Shaping a minibinder against a Halomonas DUF3168 protein

The target is a DUF3168 domain-containing protein from Halomonas, possibly a single domain of a longer chain. Its binding site spans several strands, the neighboring loops and part of a helix, mixing hydrophobic side chains with charged groups and exposed backbone.

Target sequence: MITDFYYICSQSSELQALLNDSNNDIKIFPILAPQGTGYPYIKYQTISVTTYSLLAHDDVADQVRVQVDIFAKKYSDTTSIAKEIRKTFKDLAKVEFRFEDFDNTALVYRYSLEIQFIQDVDFT

Starting binder, a helical protein of 89 residues: NMVDQIRYVLKFSDEDLDEYIREVGDERAVAADLESILEVLERFIDEFSEEDYRRFAKKISYLEKRFDKPFRRIKRRFERVIREARRRR

This is the structural model for those sequences.
């Protein structure tokens, strides 16, 4: 079963407090954010899948890497959201820092994380 | 909510999909994202319409064309979702 980044985050009252819009909808978007989305917000997408043999020679699993990008006008908002994501996924997945950047045109900070899930391979 | 998230993705244009492919570039990663969409379509099966399924089918077809590869497992699972949805109506 594929772990649902959006679903897990949407259960966190702390992430809701950091990311909800005026309608109480959490601003986490798959692949592309809607045009005109207010800051801060997250977009996420799968960036790679790597197949591994697990402990036994017949067991196979996929490592799924999900890129999670945090966009904010203030740098401290990016690090606060990143800290909360690390807490949320502490026992569920490996979370690694990817990079951070600043868009000089949009005047927006980008803070990028990678979340690594392990998924059993379907043999059908 | 998760249903609205998926409806948003289902409305992506071919240009949106081209941008996605440019950023990702890996058909296995794209397949994993398609499987995530299917999981939501199946979990919330009563919330999605025939139009939603038609849009997803078009996205699969476009992505198969762009990668020049079939997404056979995804299409097989999707057909099961469609059959179950029609049985419930």
């Amino acid at each position: 079963m594929i772990t649902d980044f959006y679903y897990i985050c949407s259960q966190s009252s702390e992430l809701q407090a950091l990311l909800n819009d005026s309608n109480n909808d959490i601003k986490i978007f798959p692949i592309l954010a809607p045009q005109g989305t207010g800051y801060p917000y997250i977009k996420y997408q799968t960036i790679s899948v790597t197949t591994y043999s697990l402990l036994a020679h017949d067991d196979v699993a996929d490592q799924v890497r999900v890129q999670v990008d945090i966009f904010a006008k203030k740098y401290s908002d990016t690090t606060s959201i990143a800290k909360e994501i690390r807490k949320t996924f502490k026992d569920l997945a490996k979370v690694e820092f990817r990079f951070e950047d600043f868009d000089n045109t949009a005047l927006v900070y980008r803070y990028s994380l990678e979340i690594q899930f392990i998924q059993d391979v379907d043999f059908t | 909510n998760m249903v609205d998230q998926i409806r948003y993705v289902l409305k992506f244009s071919d240009e949106d999909l081209d941008e996605y492919i440019r950023e990702v570039g890996d058909e296995r990663a794209v397949a994993a994202d398609l499987e995530s969409i299917l999981e939501v379509l199946e979990r919330f099966i009563d919330e999605f319409s025939e139009e939603d399924y038609r849009r997803f089918a078009k996205k699969i077809s476009y992505l198969e064309k762009r990668f020049d590869k079939p997404f056979r497992r995804i299409k097989r699972r999707f057909e099961r979702v469609i059959r179950e949805a029609r049985r419930r109506r």

All structures and binding outcomes here are computed predictions, not measurements.

At the start, the binder's first helix lies against target Tyr6, Tyr7 and the stretch from Ile28 to Pro34. Its second helix meets Ile31, Leu32 and Lys43, and its third follows the strand from Thr46 to Thr51. Each candidate is made from the running best and compared with it. Replacements always refer to binder residues.

The first candidate, Arg73→Lys, leaves the modelled interface essentially unchanged. This position in the fifth helix has no steady target contact with either side chain, and the positive charge is conserved. The starting design remains the running best.

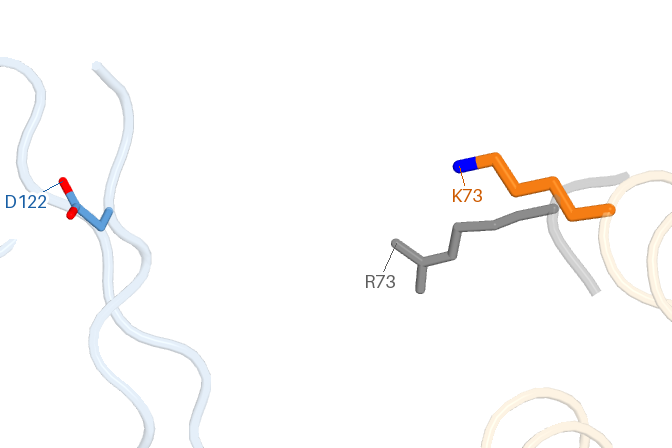
Arg73→Lys near target Asp122, with the old side chain gray, the new one orange and target residues blue, as in all the close-ups. Here and below, any dashes link polar atoms that lie close in one sampled model; the text goes by what most predictions agree on, which may be fewer bonds.

Glu35→Tyr makes no appreciable difference to predicted binding. The glutamate, in the third helix, only grazes target Ile2, whereas the aromatic ring rests against Asp122 and Phe123. Added contact is not necessarily useful contact, and the replacement is set aside.

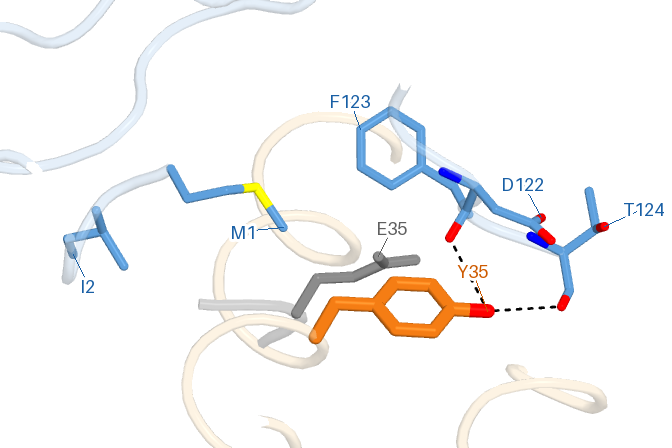
Glu35→Tyr with target Met1, Ile2, Asp122 and Phe123.

With Asp16→Val/Ala29→Arg, the modelled interface deteriorates sharply, and the binder can no longer be placed reliably. In the running best, Asp16 in the second helix lies against target Leu32, and Ala29 in the third fits against Thr46 and Ile47. A long, charged arginine plausibly cannot occupy alanine's small space, although either replacement could be responsible.

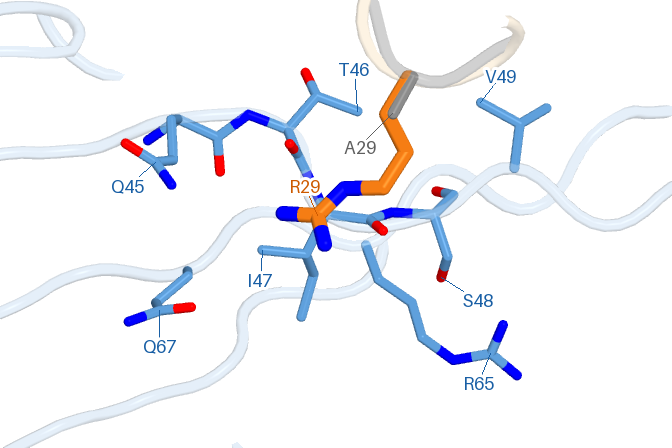
Ala29→Arg, superimposed on the earlier design's pose, beside target Thr46, Ile47 and Ser48.

Val24→Gln/Arg28→Asn is strongly disfavored by the calculation, which finds no dependable binding arrangement. Before the change, Val24, in a loop, touches target Gln45, while Arg28 in the third helix lies along Val49 and hydrogen-bonds to Thr51. Asparagine lacks arginine's reach and charge, and glutamine makes a hydrophobic position polar. Their effects cannot be separated.

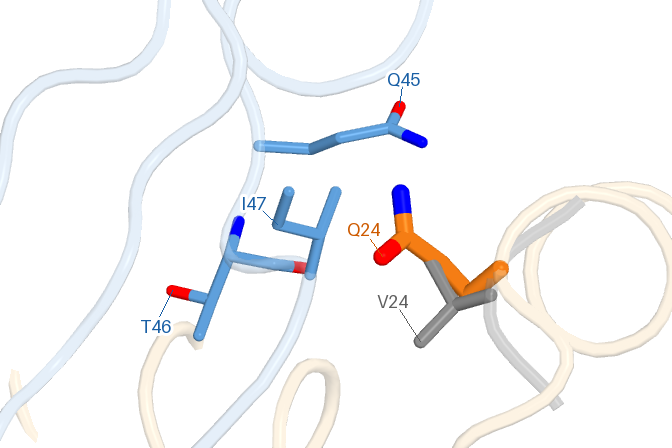
Val24→Gln, superimposed on the earlier design's pose, beside target Gln45, Thr46 and Ile47.

Asp33→Lys/Ser36→Asn is predicted to bind far more weakly, again without a trustworthy placement. Both positions belong to the third helix, where Asp33 hydrogen-bonds to target Thr46 and Ser36 just brushes Ile2. Exchanging a short hydrogen-bond acceptor for a long, positive donor is a likely difficulty, though the asparagine may contribute.

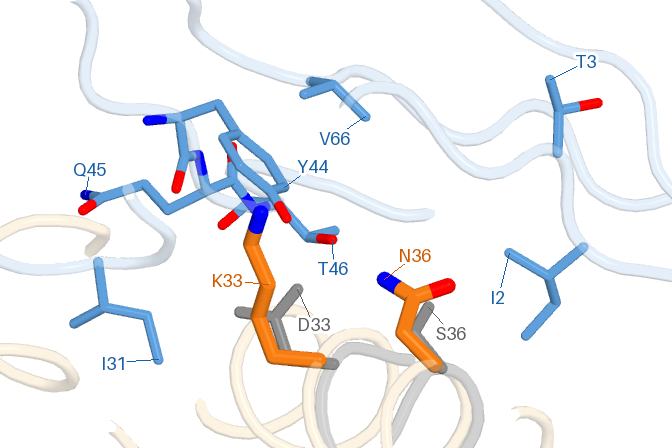
Ser36→Asn and Asp33→Lys, superimposed on the earlier design's pose, near target Ile2, Tyr44 and Thr46.

With Tyr8→Asn/Phe44→His, the modelled interface improves greatly. Tyr8, in the first helix, hydrogen-bonds to the backbone of target Leu32 and Ala33 and lies against Leu32 and Pro34. The smaller asparagine retains the Leu32 hydrogen bond and the Pro34 contact. Loop position 44 has no steady target contact before or after.

Elsewhere, binder Gln5 gains contact with target Phe29, Tyr20 reaches Gln45, and Glu23 forms a salt bridge with Arg110, while Glu19 leaves Leu32. The binder may be settling into a better fit, but neither replacement can be credited alone. Both are carried forward in the new running best.

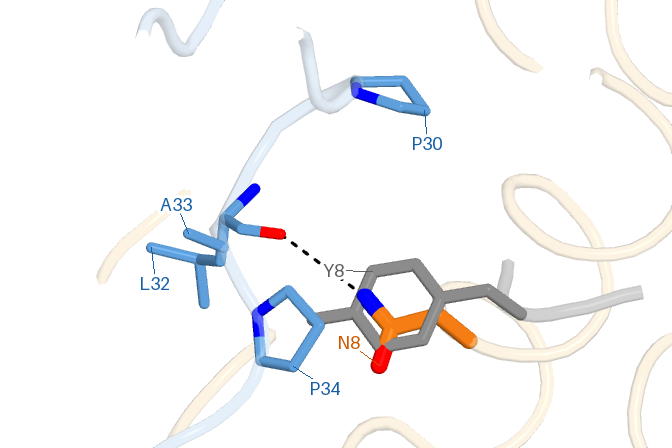
Tyr8→Asn with target Pro30, Leu32, Ala33 and Pro34.

Arg73→Lys, made on this new background, leaves predicted binding about level. Position 73 still makes no steady contact, and the loss of binder Met2's contact with target Thr3 has no evident cost. Arginine stays.

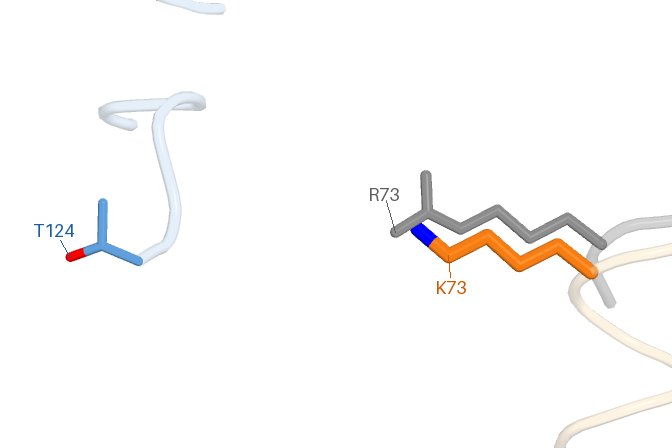
Arg73→Lys near target Thr124.

For Asn1→Tyr/Phe12→Tyr, the calculation predicts much weaker binding. The terminal residue only skims target Tyr6 in either form. Phe12, in a loop, lies against Ile31 and Leu32; tyrosine keeps Leu32 and hydrogen-bonds to its backbone, but loses Ile31. Binder Asn8 also loses its bond to that backbone. The added hydroxyl may draw the ring off its hydrophobic seat, although the terminal replacement remains a possible cause.

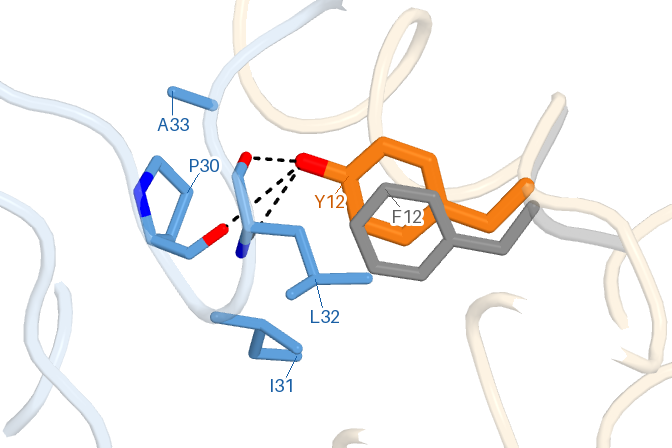
Phe12→Tyr with target Pro30, Ile31, Leu32 and Ala33.

Asn1→Phe/Glu23→Val makes the modelled interface much worse. Position 1 again has only marginal contact with target Tyr6. Glu23, in the second helix, forms salt bridges with Lys43 and Arg110 and a hydrogen bond with Gln45, whereas valine scarcely reaches Gln45. Losing this polar network probably outweighs any relief from the nearby negative charge of target Asp69, though this candidate, too, puts an aromatic ring at position 1.

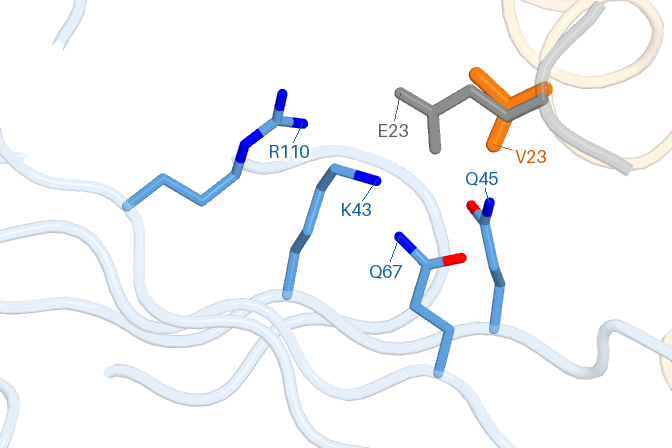
Glu23→Val with target Lys43, Gln45, Gln67 and Arg110.

Ile74→Val is favored by the calculation. Neither side chain, in the fifth helix, touches the target steadily, so the contacts do not explain the gain. Removing a methylene group might adjust the binder's own packing. Val74 joins the running best.

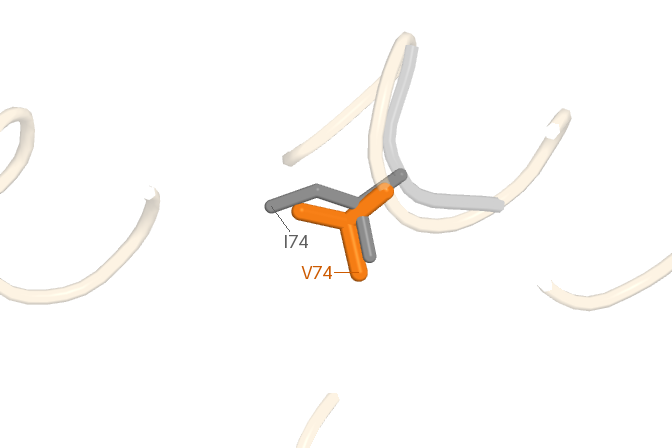
Ile74→Val, with no target residue close enough to be drawn.

The modelled interface of Gln5→Glu/Glu35→Met deteriorates substantially. Gln5, in the first helix, hydrogen-bonds to the backbone of target Ile28 and lies against Phe29 and Pro30. Glutamate keeps the packing but loses the bond, plausibly because it has no amide hydrogen to donate. Met35 trades a faint contact with target Met1 for packing against Phe123, and binder Ala32 meets Met1. Binder Arg28 loses its salt bridge to Asp62, and Ser36 its bond to the Ile2 backbone, so the loss may have several sources.

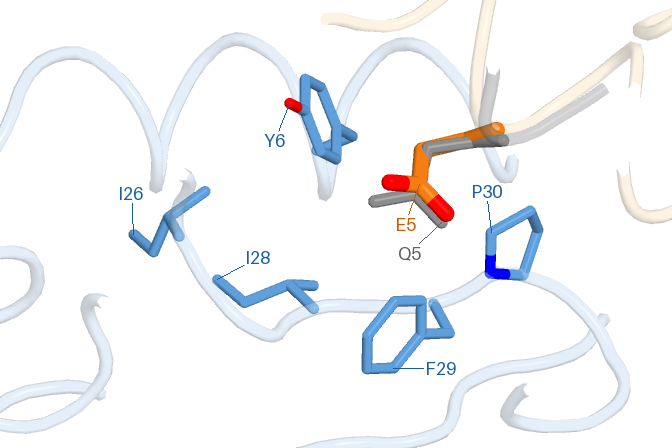
Gln5→Glu with target Tyr6, Ile28, Phe29 and Pro30.

Tyr20→Leu is predicted to bind much more weakly. From the second helix, tyrosine spans target Ile31 and Gln45, but leucine reaches only Ile31, and binder Glu23 loses its salt bridge to Arg110. New contacts from binder Val9 to Ile31 and Ser36 to the Met1 backbone do not compensate. This single replacement suggests that the position needs the ring's reach as well as hydrophobicity.

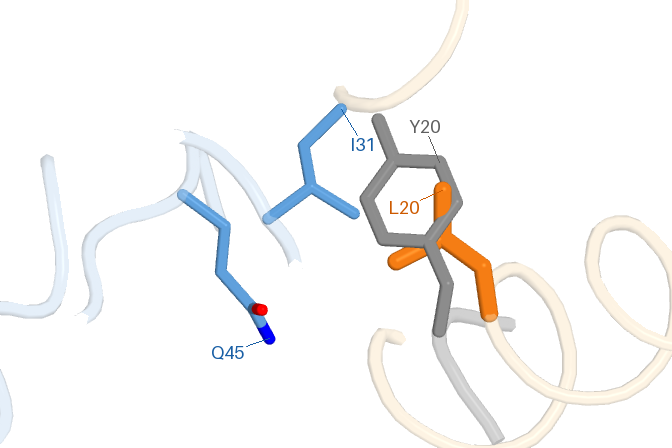
Tyr20→Leu with target Ile31 and Gln45.

Asp26→Asn is neither favored nor disfavored by the calculation. This loop aspartate sits at the fringe of target Ile47, Ser48 and Val49. Asparagine hydrogen-bonds to the Ile47 backbone, while binder Ser36 loses its bond to Ile2. The exchange brings no net benefit, and Asp26 stays.

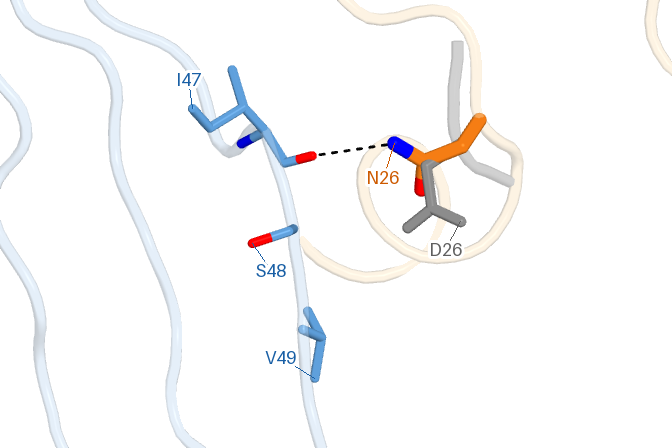
Asp26→Asn with target Ile47, Ser48 and Val49.

With Gln5→Leu/Val24→Met, predicted binding weakens. Leu5 adds target Tyr6 to its contacts with Phe29 and Pro30, but its side chain cannot hydrogen-bond to Ile28. Met24 adds Thr46 to valine's contacts with Gln45 and Ile47. Other contacts appear, yet the bonds from binder Arg28 to Asp62 and Ser36 to Ile2 disappear. More packing seems not to repay the lost polar interactions, though neither replacement is isolated.

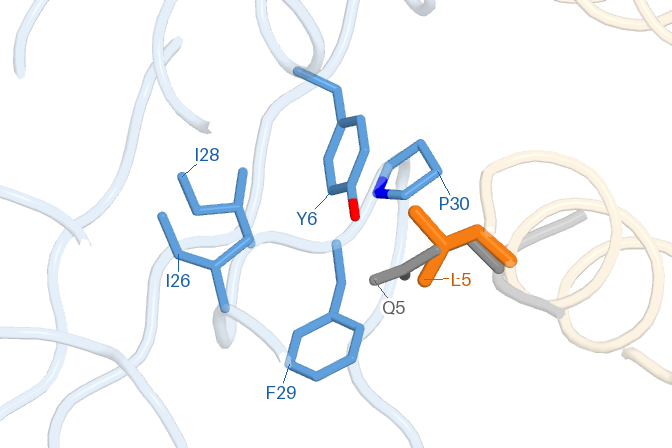
Gln5→Leu with target Tyr6, Ile28, Phe29 and Pro30.

Asp33→Glu/Ser36→His is disfavored by the calculation. Asp33 hydrogen-bonds to both the backbone and side chain of target Thr46 and rests against Thr46 and Ile2. The longer glutamate keeps the backbone bond but packs against Ile31 instead. His36 still touches Ile2, adds Thr3, and moves serine's backbone bond from Ile2 to Thr3. Binder Tyr20 loses Gln45, and Arg28 loses Asp62. Conserving charge apparently does not conserve the fit, although histidine may share the blame.

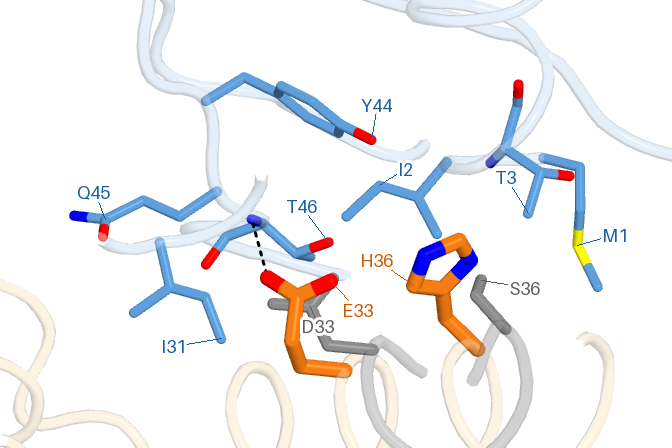
Asp33→Glu and Ser36→His with target Ile2, Thr3, Ile31 and Thr46.

Gln5→Asn is predicted to bind more tightly. The shorter amide keeps the hydrogen bond to the backbone of target Ile28 and the packing against Pro30, while giving up Phe29. Hydrogen bonds from binder Asn1 to Tyr6 and Ser36 to Ile2 also lapse. Asparagine preserves the bond that glutamate and leucine lose, and may hold it with less flexibility than glutamine. Asn5 enters the running best.

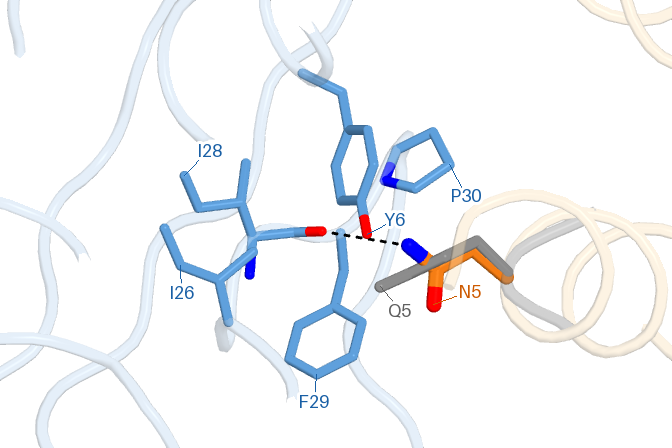
Gln5→Asn with target Tyr6, Ile28, Phe29 and Pro30.

Asp33→Gln causes a large deterioration in the modelled interface. Like glutamate, glutamine retains the bond to the backbone of target Thr46, loses the side-chain bond and packing there, and meets Ile31. Binder Val24 leaves Gln45, and Arg28 loses its bond to the Val49 backbone, while Val9 gains Pro30. Aspartate's short reach appears to suit Thr46 better.

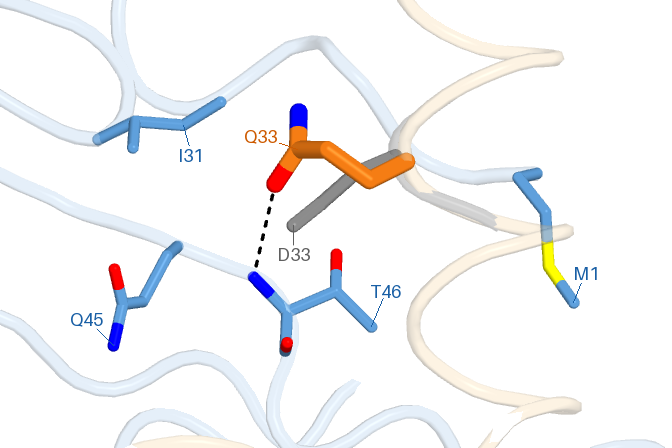
Asp33→Gln with target Ile31, Gln45 and Thr46.

Asp33→Gln/Ser36→Tyr is predicted to bind about as tightly as the running best. Gln33 makes the same contacts as before, and Val9 again meets Pro30. Where Ser36 only grazes target Met1 and Ile2, tyrosine lies against Ile2, Thr3 and Tyr44 and hydrogen-bonds to Tyr44. Comparison with Asp33→Gln alone shows that Tyr36 recovers the predicted loss, probably through these contacts. Without a net gain, the pair is not retained.

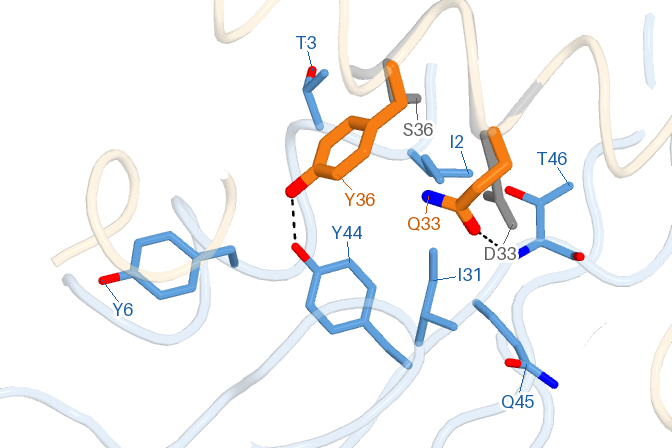
Ser36→Tyr and Asp33→Gln with target Ile2, Thr3, Tyr44 and Thr46.

Ile6→Leu/Arg43→Tyr is heavily disfavored by the calculation. Position 6, in the first helix, makes only glancing contact with target Pro30 in either form. In the third helix, binder Arg43 hardly reaches target Tyr7, whereas tyrosine lies against Tyr6, Tyr7 and Ser10. Meanwhile, binder Glu23 loses its salt bridge to Lys43, and Arg28 its bond to the Val49 backbone. The new ring may displace the binder, or leucine may disturb its internal packing.

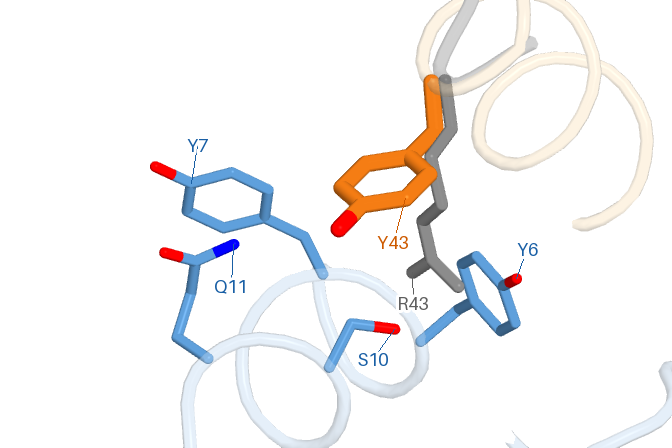
Arg43→Tyr, with the old binder superimposed on the new pose, beside target Tyr6, Tyr7 and Ser10.

The best design overall carries Gln5→Asn/Tyr8→Asn/Phe44→His/Ile74→Val. Its interface is modelled with confidence, and it is predicted to bind far more tightly than the starting design.

Final sequence: NMVDNIRNVLKFSDEDLDEYIREVGDERAVAADLESILEVLERHIDEFSEEDYRRFAKKISYLEKRFDKPFRRVKRRFERVIREARRRR

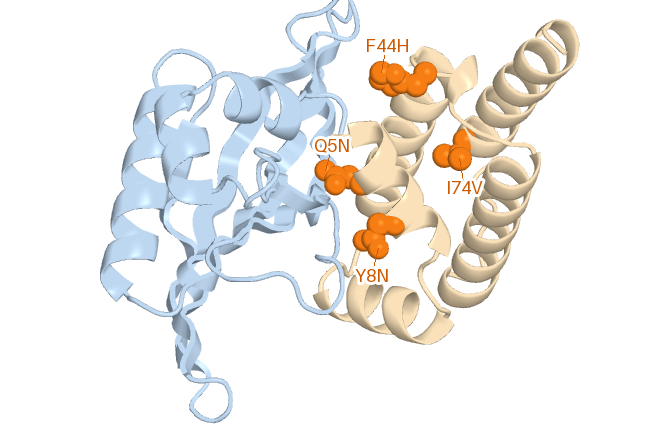
The whole final complex, with the target pale blue, the binder pale orange and side chains that differ from the start shown as orange spheres.

Along the target's Ile28 to Pro34 stretch, the predictions favor a short amide at binder position 5 to bond with the Ile28 backbone, and the reach of Tyr20 to span Ile31 and Gln45. The favored design also places Phe12 against Ile31 and Leu32, Asp16 against Leu32, Asn8 against Pro34, and Met2 against Tyr6 and Tyr7. Asn8 is supported only in combination with His44, and the benefit of Val74 arises away from the interface.

Across the strands, the predictions favor an acidic Glu23 facing target Lys43 and Arg110, a compact Val24 at Gln45, a long, positive Arg28 reaching Val49, Thr51 and Asp62, a small Ala29 against Thr46 and Ile47, and a short Asp33 bonded to Thr46. Of these, only position 33 is examined by a single replacement, so the other preferences are less certain.

The calculations argue against shortening Tyr20 to leucine, removing the hydrogen-bond donor at position 5 or the charge at 23, and lengthening Asp33 without compensation such as Tyr36. Extra bulk at the rim brings no net predicted gain, and is best avoided where it comes at the expense of the central hydrogen bonds and salt bridges.